# A minibinder on the strands and helices of a DUF4269 protein

The binder covers a mixed surface on a DUF4269 domain-containing protein from Bacillota. One side is made of strands and loops bearing charged and polar groups, and the other of helices with exposed hydrophobic side chains. The binder has 63 residues in three helices, with a loop between the first two.

Target sequence: MTYIWENVSCLINGNDKQKRAYNTLKKIKVFDILRKFNPILVGTIPINIDIENSDLDIICEVHDFGEFRVILSNHFKEMKDFKINFDEKEGNKNLVANFVYDEFIIEIFGQPLPTEKQNGYRHMIIEERLLKLGGEGFRREIMKLKKEGIKTEPAFTRCLNIEGNPYIKLLGLENFSDEKLLEMIHCSTKE

Starting binder: MKLSEEERKELRRLLYKRLMGGSSSMSYEELDEAVEELVDEFIETDEELTEESVEKFVEKQIQ

Modelled complex:
Amino acid sequence: MTYIWENVSCLINGNDKQKRAYNTLKKIKVFDILRKFNPILVGTIPINIDIENSDLDIICEVHDFGEFRVILSNHFKEMKDFKINFDEKEGNKNLVANFVYDEFIIEIFGQPLPTEKQNGYRHMIIEERLLKLGGEGFRREIMKLKKEGIKTEPAFTRCLNIEGNPYIKLLGLENFSDEKLLEMIHCSTKE
Amino acid sequence: MKLSEEERKELRRLLYKRLMGGSSSMSYEELDEAVEELVDEFIETDEELTEESVEKFVEKQIQ
């Protein structure tokens, strides 16, 4: 499933915002520039559950943050509102670059973990799987909550009647069968 | 079972590693609260502290 352009190529045939996102990503060449960091486009736009203010989120596998910072600065420092924030929480390093191009706020997030093991990817994959299984009705319920200001992961767990931390509970679903997930969706969508 | 101070620090490191993400994820305050709760719960499992056991522990937080 994961490939540098797989999620982005799906945008070409998507809604108007997805097509505009594709054009923006192509113009700034971000996936080409970040190729060595195994970039993946994640978030709500690739799976068509974005709201008006949704960002373009790109995750990267980064072990040399100095190199990452230099590459990001060399290519994007002239972009509107460009900033880089390096942080370390309990020995876990990360770097976030933000800037604006076209209508989009673009976030590039790096941590020393394969991109397929990062939470941004894992959440997007289980969310997409749930949307595919639950169909348009389930998608509409998710979008209703998000338009009310509920964040994506909390919206999914609320629709599934799952209690606890949404960001953790959703990760636990990735090993469930399609049959089990369908059962959870159908039980929850009955009032 | 009790974990040493160094083992608790390593457990926190592994939990933050598993739960950290970009701006679309938990805030640091939410992450701190989640990690402290999970530390207590992991200790109750009596599992050996490894990257694999912590990963499986996080995945089992839902049935």
């Amino acid at each position: 499933m994961t490939y540098i352009w797989e999620n982005v190529s799906c945008l070409i045939n998507g809604n108007d915002k997805q097509k505009r996102a594709y054009n923006t990503l192509k113009k700034i060449k971000v996936f080409d520039i970040l190729r060595k960091f195994n970039p993946i486009l994640v978030g709500t736009i690739p799976i068509n559950i974005d709201i008006e203010n949704s960002d373009l989120d790109i995750i990267c596998e980064v072990h040399d943050f100095g190199e990452f910072r230099v590459i990001l600065s060399n290519h994007f420092k002239e972009m509107k509102d460009f900033k880089i924030n390096f942080d370390e929480k309990e020995g876990n390093k990360n770097l976030v670059a933000n800037f604006v191009y076209d209508e989009f706020i673009i976030e590039i997030f790096g941590q020393p973990l394969p991109t397929e093991k990062q939470n941004g990817y894992r959440h997007m994959i289980i969310e997409e799987r749930l949307l595919k299984l639950g169909g348009e009705g389930f998608r509409r319920e998710i979008m209703k909550l998000k338009k009310e200001g509920i964040k994506t992961e909390p919206a999914f767990t609320r629709c599934l009647n799952i209690e606890g931390n949404p960001y953790i509970k959703l990760l636990g679903l990735e090993n469930f069968s399609d049959e089990k997930l369908l059962e959870m969706i159908h039980c929850s969508t009955k009032e | 079972m009790k974990l040493s101070e160094e083992e608790r620090k390593e457990l926190r490191r592994l939990l933050y590693k598993r739960l950290m993400g970009g701006s679309s994820s938990m805030s640091y305050e939410e992450l701190d609260e989640a990690v402290e709760e999970l530390v207590d719960e992991f200790i109750e499992t009596d599992e050996e502290l490894t990257e694999e056991s912590v990963e499986k522990f996080v995945e089992k937080q839902i049935q």

All structures and shifts in binding described here come from calculation, and none has been checked by experiment. Each variant is built on and compared with the incumbent, the best design up to that point. Changed residues always belong to the binder.

## The flanking helices and the loop

The first variant has glutamate in place of Asp32, arginine in place of Leu38 and valine in place of Ile62. Predicted binding is much weaker. In the incumbent, Asp32 forms a salt bridge with the target's Lys89, Leu38 rests against its Ile168, and Ile62 lies among its Ile162, Lys169, Gly172 and Leu173. The variant has no reliable placement, so lost hydrophobic contact is only a possible cause.

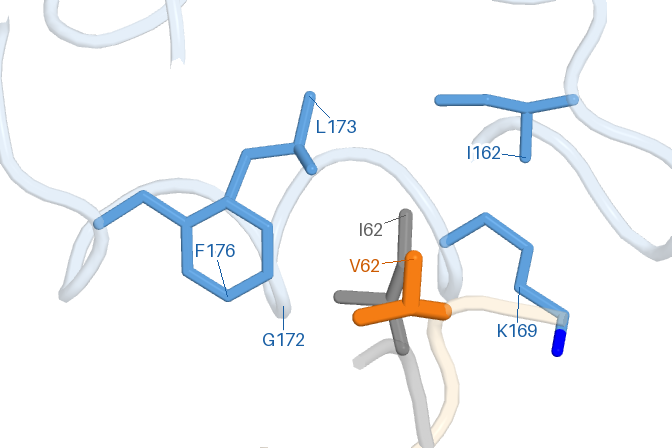
Valine in place of Ile62 near the target's Ile162, Lys169, Gly172 and Leu173, with the old side chain gray, the new one orange and target residues blue. Only one of the repeated predictions is pictured each time, with dashes for its possible hydrogen bonds; the text counts only contacts that most of the models share.

With proline in place of Ser23, predicted affinity is essentially unchanged. The loop gives up its hydrogen bonds to the target's Glu107, and the proline ring settles against Val96, Glu107 and Phe109 on the strands. Polar contact seems to be traded evenly for nonpolar contact, while the binder's Ile62 loses some packing. The incumbent stays.

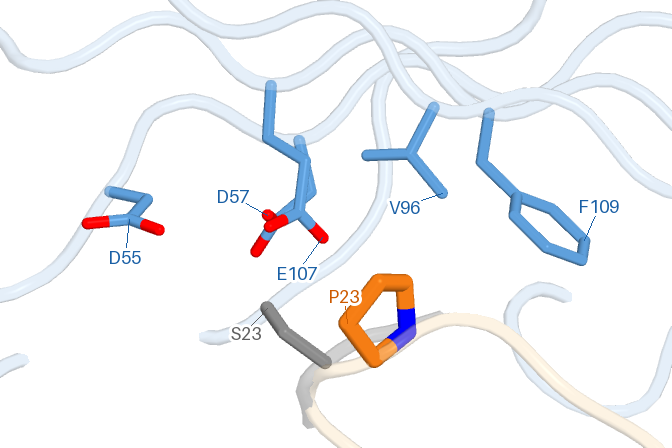
Proline in place of Ser23, with the target's Val96, Glu107 and Phe109.

Phenylalanine in place of Asp32 is disfavored by the calculation. An aromatic ring cannot keep the salt bridge to the target's Lys89, which may explain the loss, although the variant's position on the target is uncertain.

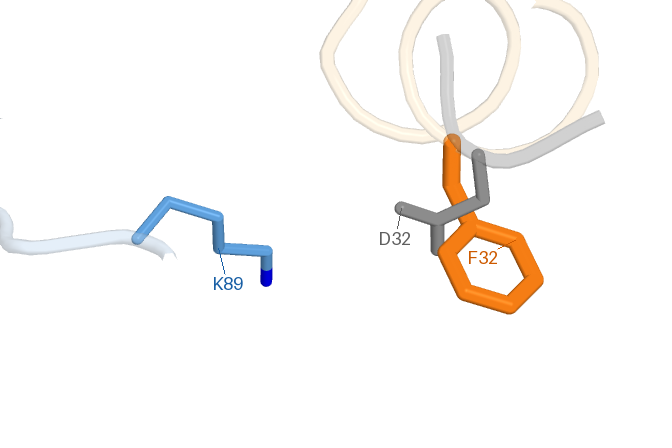
Phenylalanine in place of Asp32, beside the target's Lys89.

Next come aspartate in place of Arg13, threonine in place of Ser23 and aspartate in place of Glu59. Predicted affinity decreases sharply, and no trustworthy pose emerges. Arg13 lies against the target's Glu90, where an acid could be repelled. Threonine keeps the hydroxyl that Ser23 offers the target's Glu107, and Asp59 keeps a negative charge that already sits near its Glu174. No single change can be blamed.

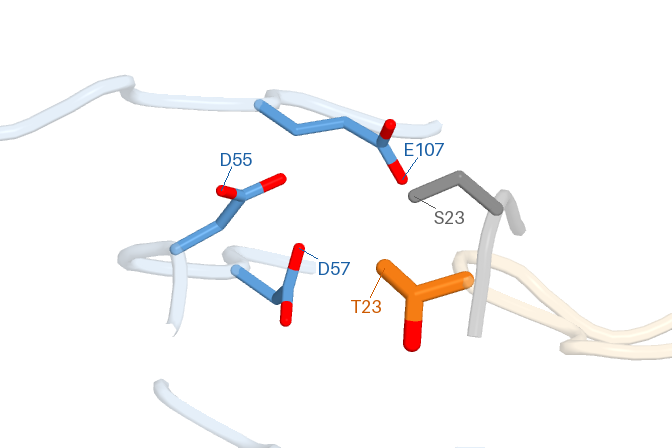
Threonine in place of Ser23 near the target's Asp55, Asp57 and Glu107, with the variant laid onto the earlier design's pose.

## The first helix and its neighbors

Leucine in place of Arg13 makes predicted binding weaker. Besides touching the target's Glu90, Arg13 makes a backbone hydrogen bond to its Asn92. A purely hydrophobic side chain may suit this polar spot poorly, but the model gives no dependable arrangement to inspect.

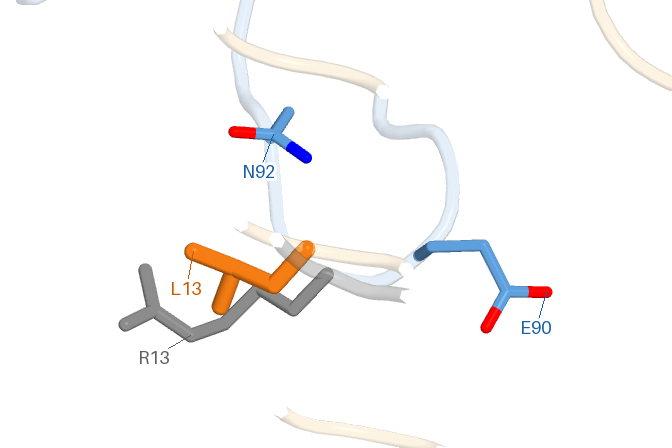
Leucine in place of Arg13, with the target's Glu90 and Asn92.

The calculation disfavors glutamine in place of Tyr16, combined with glutamate in place of both Asp32 and Gln61. In the incumbent, the Tyr16 ring covers the target's Lys89 and Glu90, Asp32 pairs with that lysine, and Gln61 meets its Ile168 and Lys169. Removing the ring and lengthening the acid could both disturb the hold on Lys89, though the pose is unresolved.

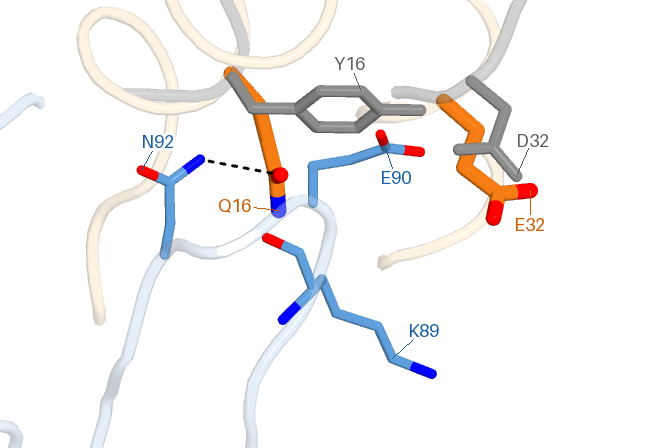
Glutamine in place of Tyr16 and glutamate in place of Asp32, near the target's Lys89, Glu90 and Asn92.

Another variant puts phenylalanine in place of both Tyr16 and Tyr28, and leucine in place of Arg18. Its predicted affinity decreases. Both rings remain, but Tyr28 loses the hydroxyl that bonds to the target's Asp87. Leucine removes a positive charge near the target's Arg122, and any relief is evidently insufficient. Without a credible pose, these effects cannot be weighed.

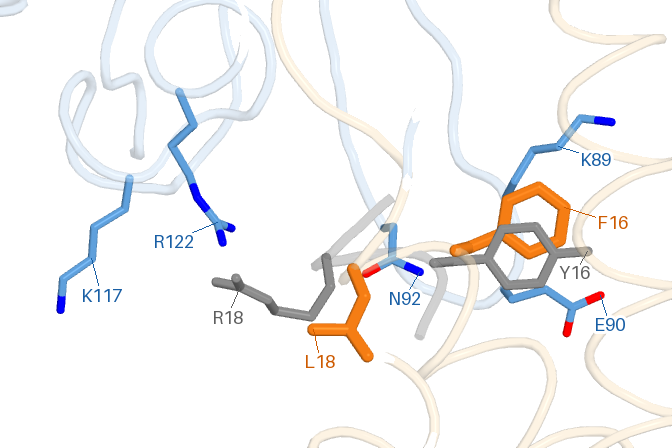
Phenylalanine in place of Tyr16 and leucine in place of Arg18, with the target's Lys89, Glu90 and Arg122.

Predicted binding is weaker with arginine in place of Lys17, phenylalanine in place of Leu19 and glutamate in place of Asp32. Lys17 only grazes the target, whereas Leu19 sits against its Ile168 and bonds through the backbone to its Asn119. A ring might crowd that site, but this complex is also uncertain. Glu32 has appeared only alongside other changes, so its own effect is unknown.

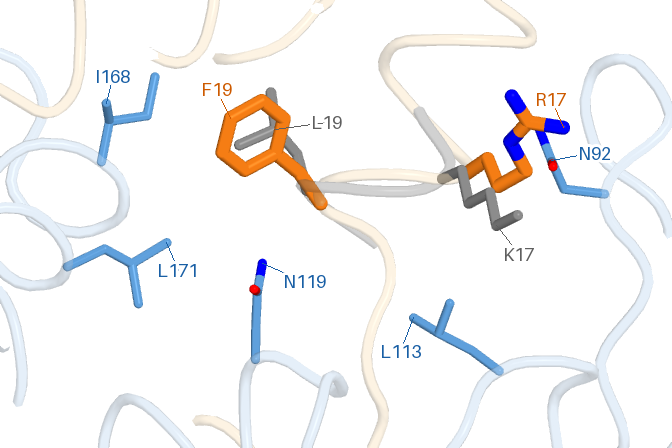
Phenylalanine in place of Leu19 and arginine in place of Lys17, near the target's Asn92, Leu113, Asn119 and Ile168.

Threonine in place of Arg13 leaves predicted binding about the same. The backbone bond to the target's Asn92 survives, and the new hydroxyl bonds to the backbone of its Glu90. Given the leucine result, polarity appears to matter more here than positive charge. Arg13 is retained.

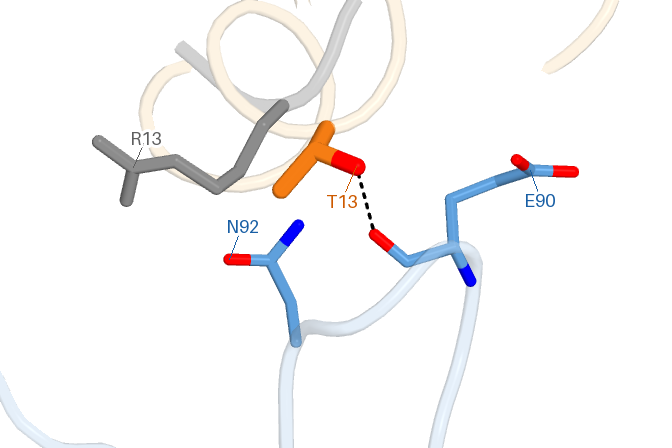
Threonine in place of Arg13, with the target's Glu90 and Asn92.

## The loop between the first two helices

Proline in place of Ser23 returns, now with glycine in place of Ser25 and lysine in place of Glu44. Predicted affinity increases, and this variant becomes the incumbent. Pro23 again meets the target's Val96, Glu107 and Phe109. Where Ser25 made only glancing contact, Gly25 forms a backbone hydrogen bond to the target's Lys151, perhaps because glycine lets the loop bend more freely. Lys44 has no lasting contact. At the far end, the binder's Ile62 gains the target's Leu171 while Gln61 loses its contacts. Proline alone was neutral, so the gain seems to need at least one of the other changes.

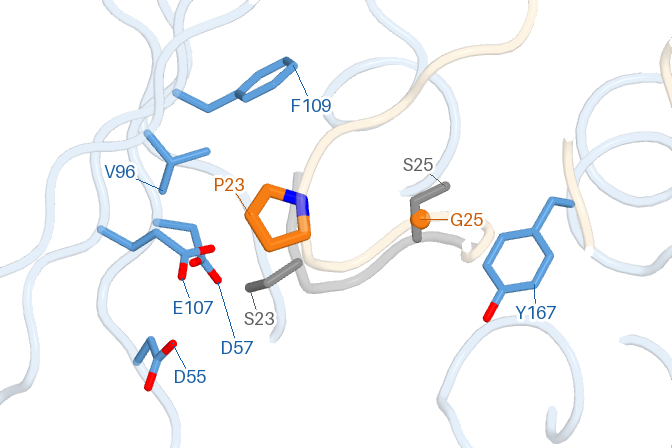
Proline in place of Ser23 and glycine in place of Ser25, with the target's Val96, Glu107, Phe109 and Tyr167.

Asparagine in place of Lys17, alanine in place of Ser24 and tyrosine in place of Gly25 are strongly disfavored by the calculation. Asn17 and Ala24 hardly reach the target. Tyr25 contacts the target's Asn119, His123 and Tyr167, but the bond to Lys151 disappears, and the binder's Tyr28 lets go of the target's Asp87. The bulky ring may gain its contacts by displacing the loop and the adjoining helix.

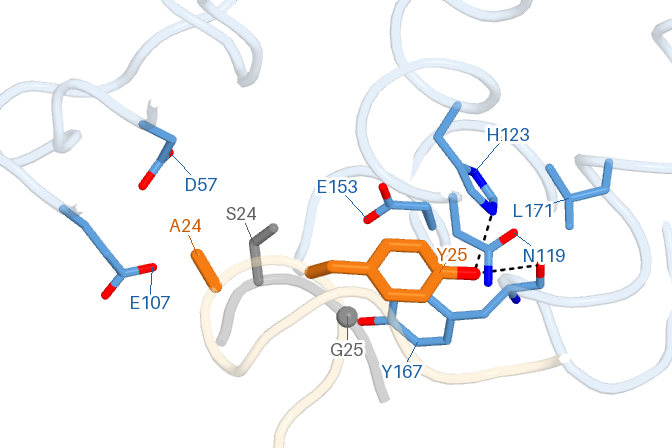
Tyrosine in place of Gly25 and alanine in place of Ser24, near the target's Asp57, Asn119, His123 and Tyr167.

With phenylalanine in place of both Arg13 and Tyr28, and glutamate in place of Ser24, predicted binding is weaker. Phe13 keeps the backbone bond to the target's Asn92. Glu24 brings negative charge close to the target's Asp55, Asp57 and Glu107, while Phe28 loses the hydrogen bonds that tyrosine makes to its Asp87 and Asn94. Repulsion and the missing hydroxyl are both plausible costs.

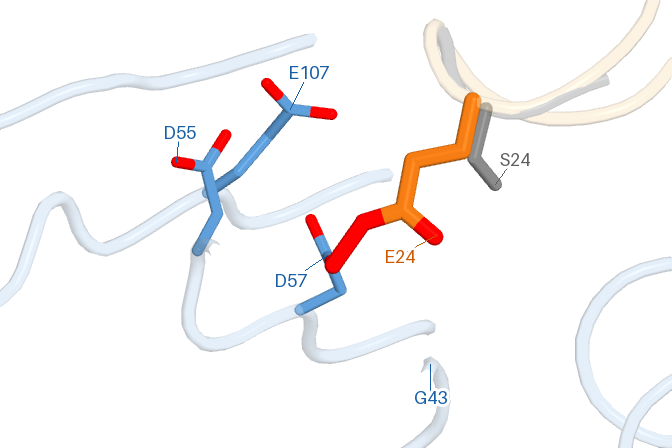
Glutamate in place of Ser24, with the target's Asp55, Asp57 and Glu107.

## The end of the third helix

Arginine in place of Ile62 is favored by the calculation and is carried forward. Like isoleucine, it lies against the target's Ile168 and Leu171, presumably through its long aliphatic stem. However, a backbone bond to the target's Gly172 is lost and the new charge approaches its Arg122, so the contacts do not explain the gain.

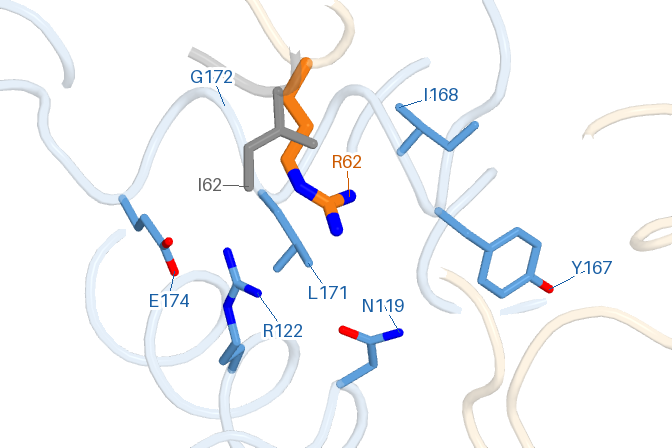
Arginine in place of Ile62, with the target's Arg122, Ile168, Leu171 and Gly172.

Alanine in place of Glu36, leucine in place of Val58 and valine in place of Gln61 give stronger predicted binding, and all three join the incumbent. Positions 36 and 58 make no persistent target contact before or after, and Val61 keeps the backbone bond to the target's Lys169 that Gln61 makes in the preceding incumbent. Elsewhere, the binder's Arg12 gains a salt bridge with the target's Glu90, and its Gln63 gains a backbone bond to Lys169. The benefit may come indirectly, from how the helices settle.

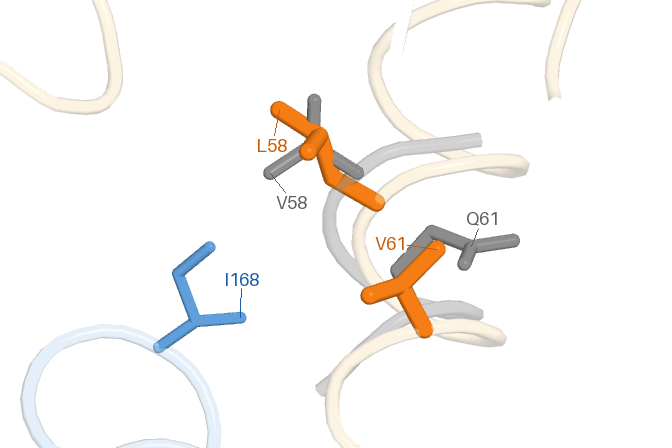
Valine in place of Gln61 and leucine in place of Val58, with the target's Ile168.

## The loop against the target's strands

Predicted affinity decreases with glutamate in place of Met20, methionine in place of Gly22 and tyrosine in place of Val61. Glu20 keeps the backbone bond to the target's Asn119 but loses methionine's packing against its Lys89 and Asn94. Met22 takes over the target's Val96 and Phe109, and the binder's Pro23 shifts toward its Val42 and Asp57. Tyr61 touches the target's Ile168 but drops the bond to Lys169. The new contacts apparently fail to repay those lost.

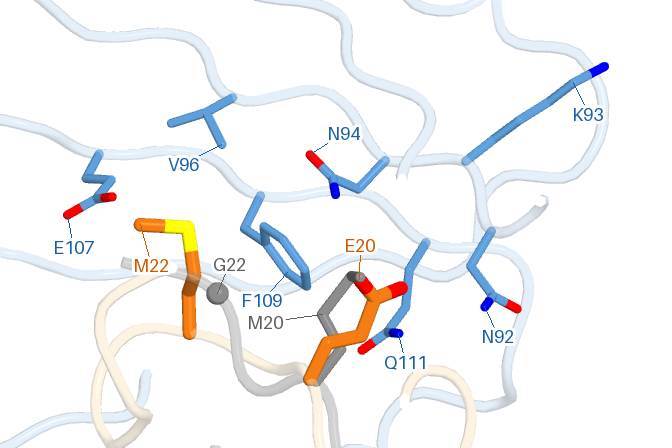
Glutamate in place of Met20 and methionine in place of Gly22, near the target's Asn94, Val96 and Phe109.

Histidine in place of Ser24, isoleucine in place of Tyr28 and glycine in place of Glu30 are together disfavored by the calculation. His24 adds hydrogen bonds to the target's Asp57 and Glu107. Ile28, however, loses the bonds to its Asp87 and Asn94, and its Lys151 loses both the salt bridge from Glu30 and the backbone bond from Gly25. Those losses probably outweigh anything histidine offers.

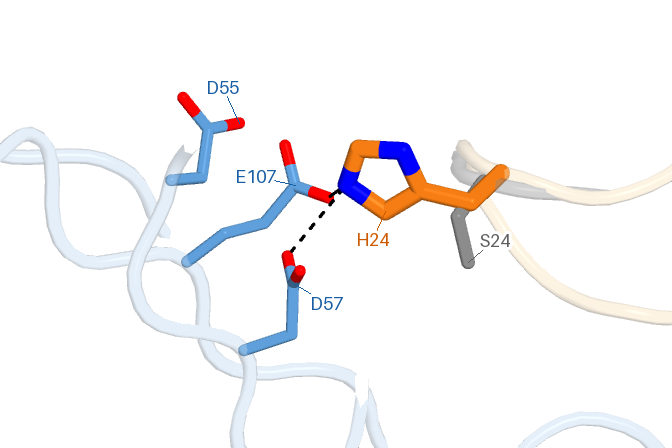
Histidine in place of Ser24, with the target's Asp55, Asp57 and Glu107.

## The whole interface

The best design carries Pro23, Gly25, Ala36, Lys44, Leu58, Val61 and Arg62. Its predicted binding is much stronger than that of the starting binder, and its interface is modelled with confidence.

Final binder: MKLSEEERKELRRLLYKRLMGGPSGMSYEELDEAVAELVDEFIKTDEELTEESVEKFLEKVRQ

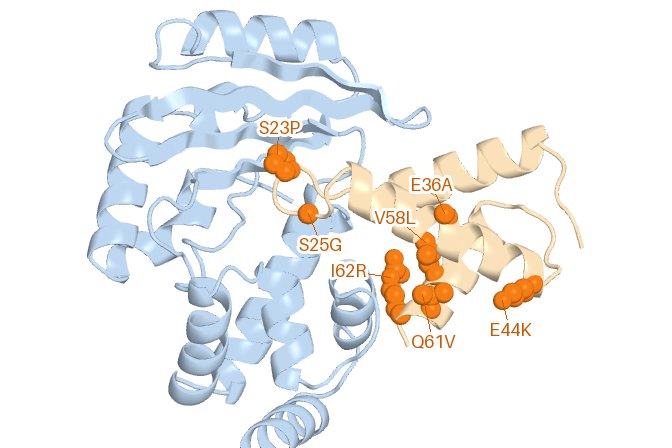
The final complex, with the target pale blue, the binder pale orange and the side chains that differ from the start as orange spheres.

Along the target's strands and their connecting loop, the predictions favor an acid at binder position 32 to pair with Lys89, and a tyrosine at 28 to bond with Asp87 and Asn94. The binder's Tyr16 and Met20 flank the same lysine, and its Arg12 pairs with the target's Glu90. Position 13 accepts arginine or threonine, but leucine is disfavored.

In the binder's loop, they favor Pro23 against the target's Val96 and Phe109 together with Gly25, which joins Glu30 in holding the target's Lys151. On the helical side, the binder's Leu19 and Arg62 cover the target's Ile168, its Met26 meets Tyr167, and its backbone bonds to Asn119 and Lys169. Arginine at 62 is favored over isoleucine, for reasons that remain unclear.

The predictions argue against an aromatic ring in place of Asp32. More tentatively, since these changes come only in combinations, they discourage an acid at 24, bulk at 22 or 25, and replacing Met20 or Tyr28.